# Fitting a helical minibinder to a DUF22 protein

A surface of strands and loops poses a mixed chemical problem. Its hydrophobic side chains favor burial, while its charges and exposed backbone groups need polar partners to make up for any water a binder displaces. Here that surface belonged to a DUF22 domain-containing protein from Methanotrichaceae, and a 63-residue minibinder met it with two helices.

Target sequence: MPVITHRVKKIIEEIDEQKRVPFDFALQGTCHIDYLIAEEDKKFRSGDAKPVKIKKVAIPRNTILLISPYGRHGIGQVISIGEEIAMPVELDRSADHALFVAGVDGSVKREELLGVMMLIPIIPQIRR

Starting binder: NEILEMIIAMLEEQLDEKKRIFRYIASSPDPNSDDGKRARAFLKRAMQSIKYQIEFLERALNN

The predicted pose of the binder on its target:
């Protein structure tokens, strides 16, 4: 009896492992902040929208990117960061340019903070 | 999940903002300058990336 019970339990566990593909999504409780730092000097007139080279930032797979409205430069703000090709969220991504919009005449300088981004990991939990 | 829905709403607002900025650049006096062309191309890629993010979160919300 105990031997049969153990063998049956083992078979049930193997079947459950094959059917153990539950799919669920859970928001990870930790957000990360990263900084968008100019890697070139660039002049702006009020109303200009121009790409600015930035220190390369990494965007891990399954991570949502948001540009924070609270990280501003004295003459304007970053509205987007980018790479050569738009890529799905499921892939590792990176960005080496930021699109900067100036509200007044001025310039950005190398090593200046242009903005702040938030990284929000979304980890799918597989369940049935 | 209310948090995922809030993030989708924020992404939709950012998408709308980028559409407005795209139209602003396209209607400017010199939309075909080097910087104008680069900015518009940048916005197109950014809007596509936001759409990917919204689609990802919607799949997450509906599971």
């Amino acid at each position: 009896m105990p031997v049969i019970t153990h063998r049956v339990k083992k078979i049930i566990e193997e079947i459950d492992e094959q059917k153990r593909v539950p799919f669920d999504f859970a928001l990870q409780g930790t957000c990360h902040i990263d900084y968008l730092i100019a890697e070139e000097d660039k002049k702006f007139r009020s109303g200009d929208a121009k790409p600015v080279k930035i220190k390369k930032v990494a965007i891990p797979r399954n991570t949502i990117l948001l540009i924070s409205p609270y990280g501003r430069h004295g003459i304007g703000q970053v509205i987007s960061i980018g790479e050569e090709i738009a890529m799905p969220v499921e892939l590792d991504r990176s960005a080496d340019h930021a699109l900067f919009v100036a509200g007044v005449d001025g310039s950005v300088k190398r090593e200046e903070l242009l903005g702040v981004m938030m990284l929000i990991p979304i980890i799918p939990q597989i369940r049935r | 999940n209310e948090i995922l829905e809030m993030i989708i709403a924020m992404l939709e607002e950012q998408l709308d903002e980028k559409k407005r900025i795209f139209r602003y650049i396209a209607s400017s006096p010199d939309p075909n300058s080097d910087d104008g062309k680069r900015a518009r191309a940048f916005l197109k890629r950014a809007m596509q990336s936001i759409k990917y993010q919204i689609e990802f979160l919607e799949r997450a919300l509906n599971n």

Every structure and every effect on binding described here was computed by a predictive model, not measured. Each variant was made from the running best, initially the starting binder, and compared with it.

## Leu11Met, Arg38Phe and Phe42Asp

Predicted affinity fell sharply with Leu11Met, Arg38Phe and Phe42Asp. The binder's Phe42 had covered a broad target patch including Pro51, Gly82, His97 and Leu99, whereas aspartate only grazed Ser80 and Leu99. Phe38 stayed against target Pro51, and Met11 reached target Ile64 as well as Leu66. Putting a charge in place of the ring was probably costly, though that replacement was not isolated.

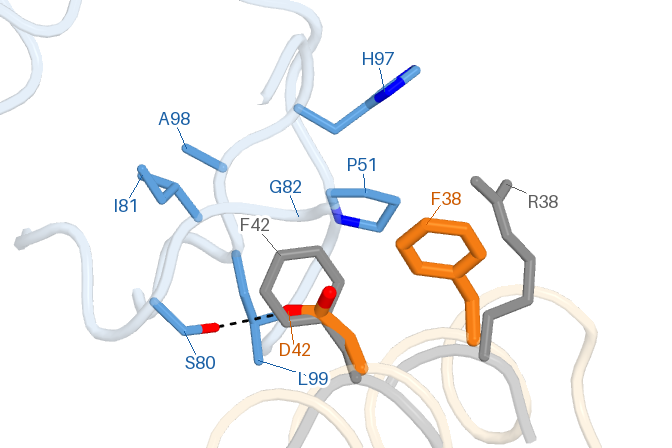
Phe42Asp and Arg38Phe near target Pro51, Gly82, His97 and Leu99, with old side chains gray, new ones orange and target residues blue. Dashes in these pictures mark polar contacts in a single prediction; the text goes by what most predictions agree on, which may be fewer bonds.

## Ile7Leu, Met10Leu and Phe42Ile

Combining Ile7Leu, Met10Leu and Phe42Ile left computed binding about level, so the running best stayed. The leucines only brushed the target, and Ile42 retained just Pro51 and Gly82 of the old patch. New polar links may have compensated: binder Asp35 formed a salt bridge with target Lys42, and binder Ser49 hydrogen-bonded to target Glu83.

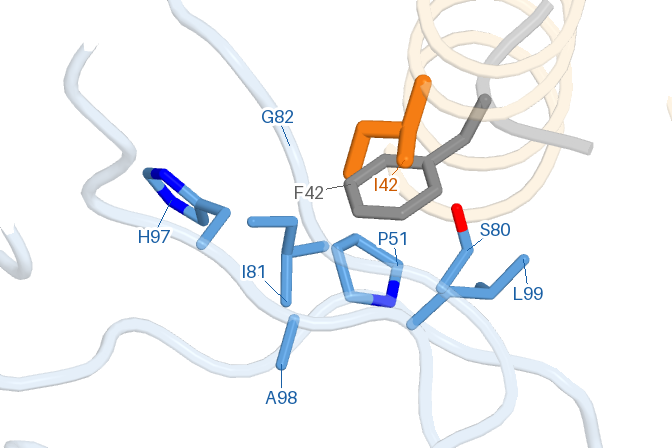
Phe42Ile beside target Pro51, Gly82, His97 and Leu99.

## Phe42Trp and Asn63Val

The variant carrying Phe42Trp and Asn63Val underperformed in silico. Tryptophan reached target Glu83 but gave up Ser80, Ile81, Ala98 and Leu99. Binder position 63 had no lasting contact before or after, so a poorer fit of the larger ring seemed the likelier cause.

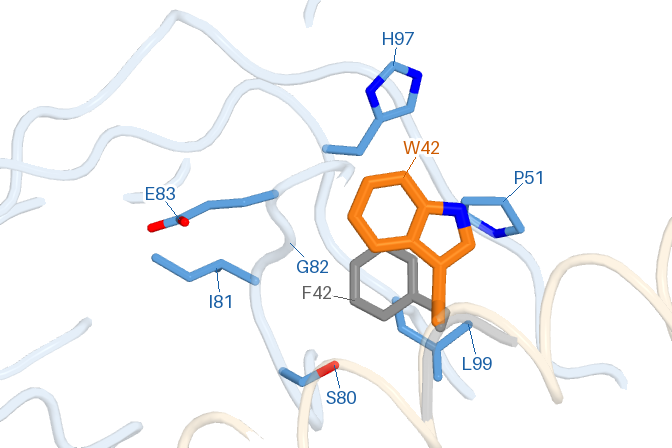
Phe42Trp with target Pro51, Gly82, Glu83 and His97.

## Ala39Val, Ala60Phe and Asn63Phe

With Ala39Val, Ala60Phe and Asn63Phe, the modelled interface deteriorated badly. Val39 added contact with target Leu99 and Phe60 with target Ile122 and Pro124, while Phe63 found no steady partner. On the binder's first helix, however, Tyr24 and Ile25 lost their hold on target Gly47 and Ala49. Extra bulk on one helix may have dislodged its neighbor.

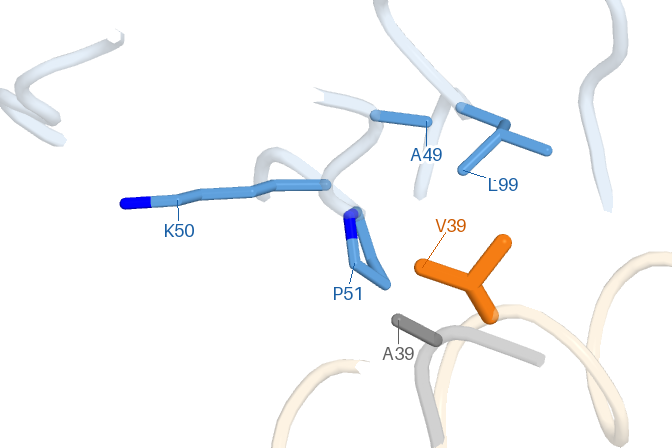
Ala39Val near target Ala49, Lys50, Pro51 and Leu99.

## Asp35Leu, Arg38Tyr and Ser49Met

Computed binding went down after Asp35Leu, Arg38Tyr and Ser49Met. Tyr38 removed a positive charge near target Lys42, and Met49 settled against target Ala86. But Leu35 could not keep the salt bridge to target Lys50, and binder Tyr24 again let go of target Gly47. Those losses plausibly outweighed the added hydrophobic contact.

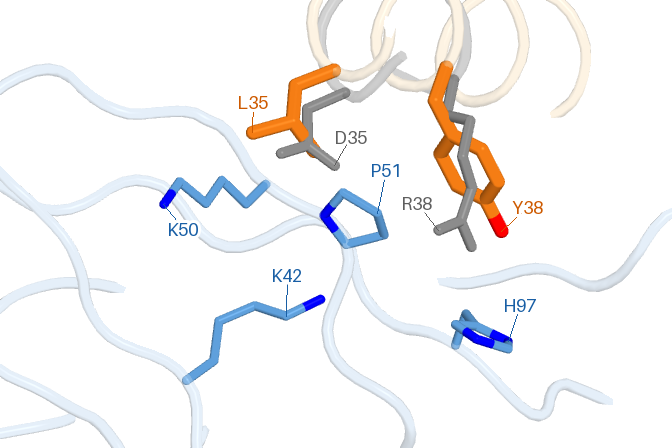
Asp35Leu and Arg38Tyr beside target Lys42, Lys50, Pro51 and His97.

## Phe42Ile, Ala46Lys and Tyr52Trp

Together, Phe42Ile, Ala46Lys and Tyr52Trp gave what was expected to be a weaker binder. Ile42 kept only target Gly82, while Trp52 covered the same loop as tyrosine had. Lys46 lay against target Ile81 and paired with Glu83, and binder Asp35 switched its salt bridge from target Lys50 to Lys42. Accommodating lysine in an alanine's space may have cost more than its ion pair returned.

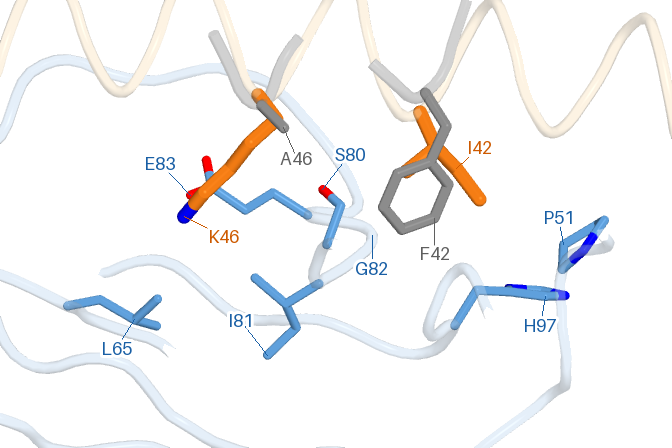
Phe42Ile and Ala46Lys near target Ile81, Gly82 and Glu83.

## Arg45Tyr and Ala60Met

The replacements Arg45Tyr and Ala60Met lowered predicted affinity. Tyr45 still touched target Glu84 but lacked arginine's hydrogen bond to the Glu83 backbone. Met60 gained target Ile122, apparently too little to offset that loss and some loosened contacts along the binder's first helix.

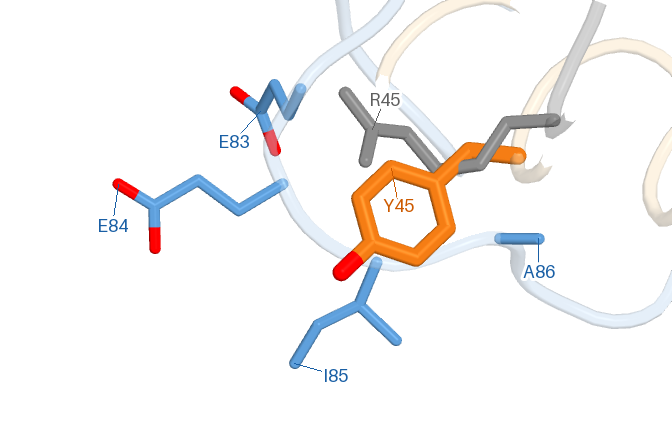
Arg45Tyr alongside target Glu83, Glu84, Ile85 and Ala86.

## Ile7Arg and Met10Ser

A steep drop in computed binding followed Ile7Arg and Met10Ser. Arg7 remained against target Ile120, bringing a charge to a hydrophobic neighbor, and the short Ser10 scarcely reached target Leu66, which methionine had covered. This stretch of strand appeared to need nonpolar partners.

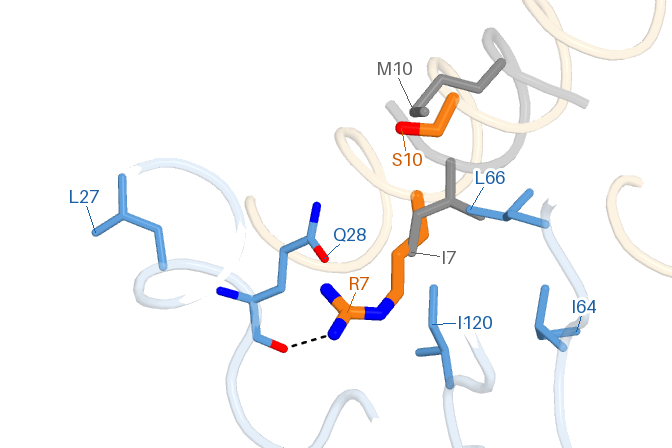
Ile7Arg and Met10Ser near target Ile64, Leu66 and Ile120.

## Ile7Arg and Gln53Met

Paired with Gln53Met, Ile7Arg underperformed severely in silico. The binder could not be placed reliably, leaving its new contacts unknown. Gln53 had nestled against target Ile64 and Val89 while hydrogen-bonding to the Leu65 backbone. Methionine cannot supply that bond, but Arg7 could also have been responsible.

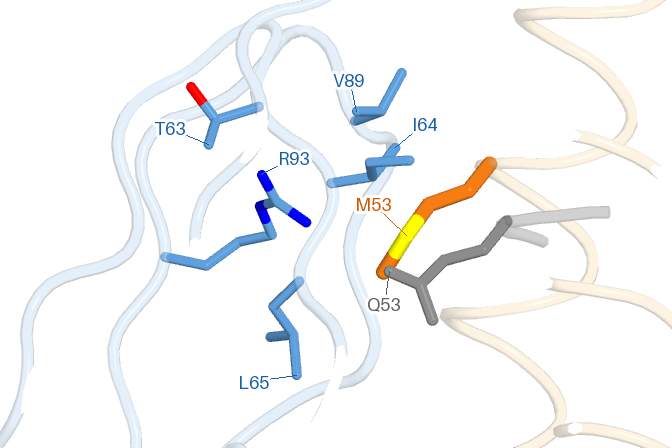
Gln53Met with target Ile64, Leu65 and Val89.

## Phe42Lys and Phe56Tyr

The modelled interface deteriorated with Phe42Lys and Phe56Tyr. Tyr56 preserved the old ring's contacts and added a hydrogen bond to target Asn62. The binder's new lysine held only Pro51 and His97 of its target patch, making the charged replacement the more plausible liability.

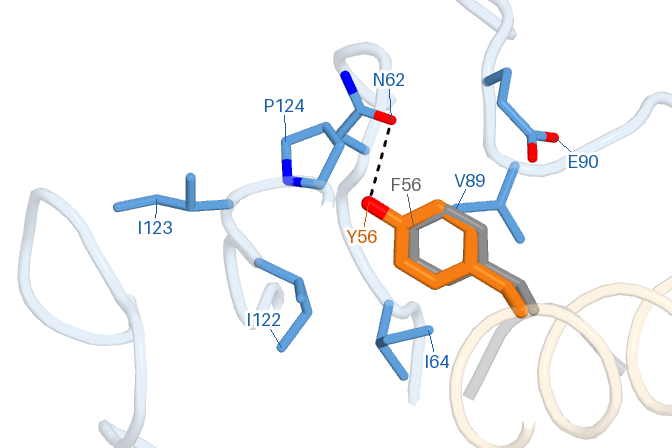
Phe56Tyr among target Asn62, Val89, Glu90 and Ile122.

## Glu17Gln and Tyr52Trp

Predicted affinity rose with Glu17Gln and Tyr52Trp, and both were carried into the new running best. Gln17 lightly touched target Gln77 and Ile79, where glutamate had made no steady contact. Trp52 lay over target Ala86, Met87 and Pro88, as tyrosine had, and binder Leu11 gained target Ile64. The broader ring, the removed charge or both may have helped.

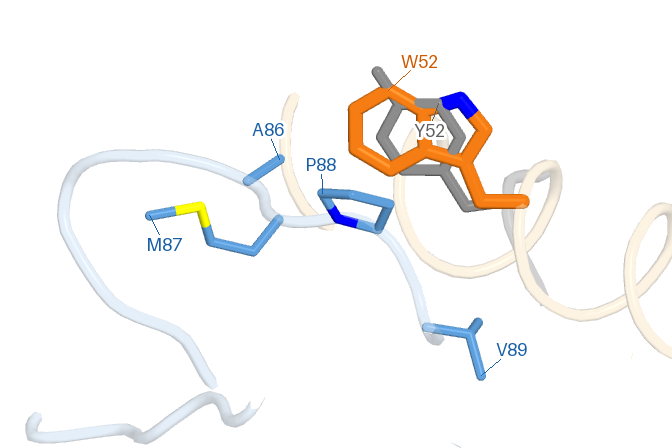
Tyr52Trp beside target Ala86, Met87, Pro88 and Val89.

## Arg38Leu, Phe42Ile and Trp52Tyr

Arg38Leu, Phe42Ile and the reversal Trp52Tyr made little difference to predicted affinity and were not kept. The binder shifted, with Leu38 touching target Pro51 and His97, and Ile42 only Gly82. Links from binder Asp35 to target Lys42 and binder Ser49 to target Glu83 reappeared, perhaps balancing the lost aromatic surface.

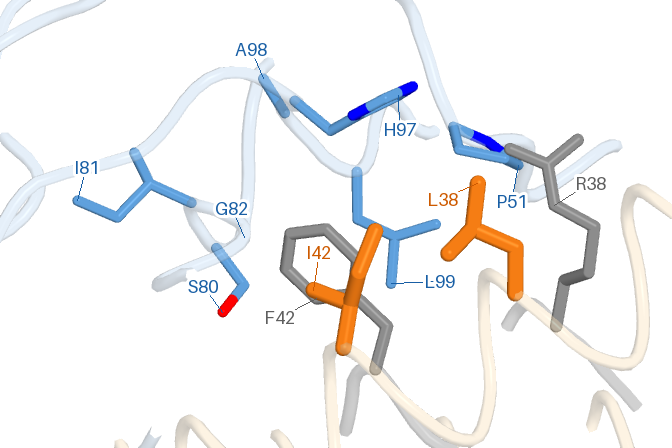
Phe42Ile and Arg38Leu near target Pro51, Gly82 and His97.

## Asn1Asp and Ile21Thr

A weaker binder was expected from Asn1Asp and Ile21Thr. Binder position 1 made no stable contact either way, and Thr21 still met target Ile79. No lost contact explained the decline, although the smaller, more polar threonine may have covered that isoleucine less well.

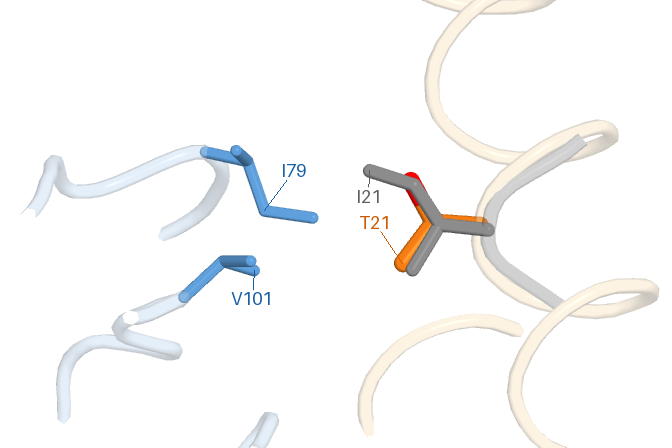
Ile21Thr with target Ile79 and Val101.

## Ile3Phe, Phe42Ile and Phe56Tyr

The combination of Ile3Phe, Phe42Ile and Phe56Tyr outperformed the running best in silico and took its place. In a shifted pose, binder position 3 traded target Leu27 for Gln28 and Ile120, and binder Leu4 reached target Ile122. Tyr56 hydrogen-bonded to target Asn62 and the Ile122 backbone and also touched Pro124. Ile42 kept only target Gly82, while binder Asp35 paired with target Lys42 instead of Lys50. The smaller residue at 42 may have let the helices resettle, but no replacement could be credited alone.

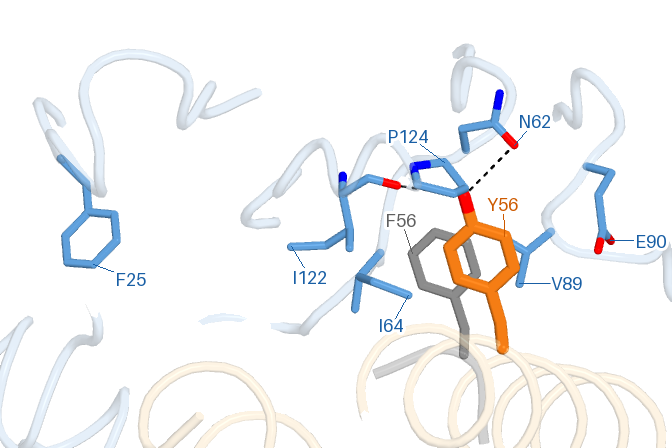
Phe56Tyr near target Asn62, Val89, Ile122 and Pro124.

## Asn1Asp and Ile25Val

With Asn1Asp and Ile25Val, computed binding went down. Valine, one carbon shorter, hardly reached target Ala49, and binder Asp35 lost contact with target Lys50. Looser packing was a reasonable explanation, but Asp1, despite having no steady contact, had now appeared in both this decline and an earlier one.

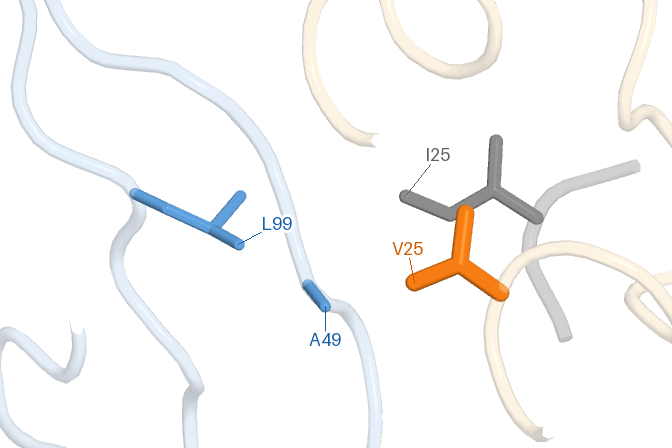
Ile25Val beside target Ala49 and Leu99.

## Ile42Trp and Gln48Trp

Introducing Ile42Trp and Gln48Trp caused a large fall in predicted affinity. Trp42 added target His97, but Trp48 only skimmed target Ala86, where glutamine had rested. Binder Ser49 lost its hydrogen bond to target Glu83, and binder Arg38 again approached the like-charged target Lys42. The bulky rings may have disturbed the polar arrangement that accompanied isoleucine.

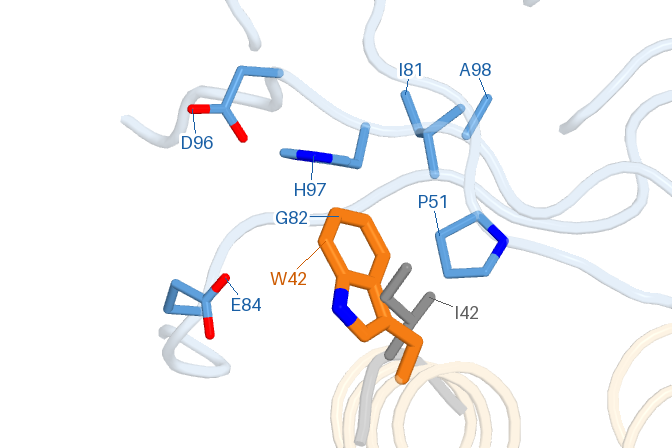
Ile42Trp among target Pro51, Gly82 and His97.

## The resulting design

The overall best carried Ile3Phe, Glu17Gln, Phe42Ile, Tyr52Trp and Phe56Tyr. It far outperformed the starting binder in silico, and its interface was predicted with confidence.

Final binder: NEFLEMIIAMLEEQLDQKKRIFRYIASSPDPNSDDGKRARAILKRAMQSIKWQIEYLERALNN

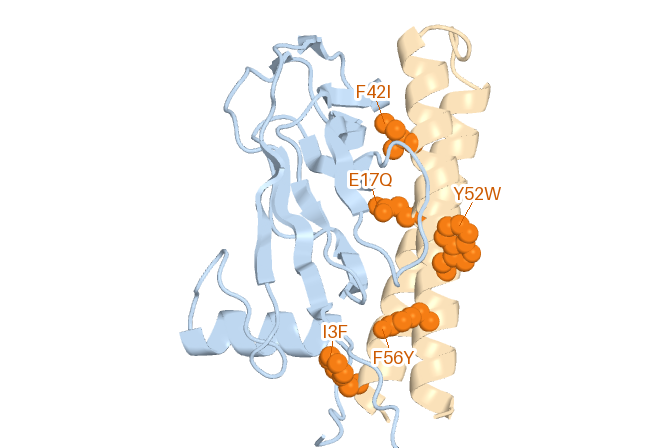
The whole final complex, with the target pale blue, the binder pale orange and side chains that differ from the start as orange spheres.

## What this target wants from a binder

The predictions favored hydrophobic side chains along the binder's first helix: Phe3, Leu4, Ile7, Met10 and Leu11 over the target's Ile64, Leu66, Ile120 and Ile122, then Ile21 and Ile25 against target Ile79 and Ala49. On the second helix, they favored an aromatic ring at 52 over the target's Ala86 to Pro88 loop, and a tyrosine at 56 able both to pack and to hydrogen-bond. Position 42 accepted phenylalanine or isoleucine, depending on the accompanying replacements.

Polar anchors completed the favored interface. Binder Gln14, Lys18, Tyr24, Arg45 and Gln53 hydrogen-bonded to the target backbone, while binder Asp35, Ser49 and Arg59 met target Lys42, Glu83 and Glu90, respectively.

Because replacements came in groups, each positional preference remained an inference. Taken together, the predictions argued against charge or tryptophan at 42, polar residues on the first helix's hydrophobic face, and added bulk that came at the expense of an existing hydrogen bond or salt bridge.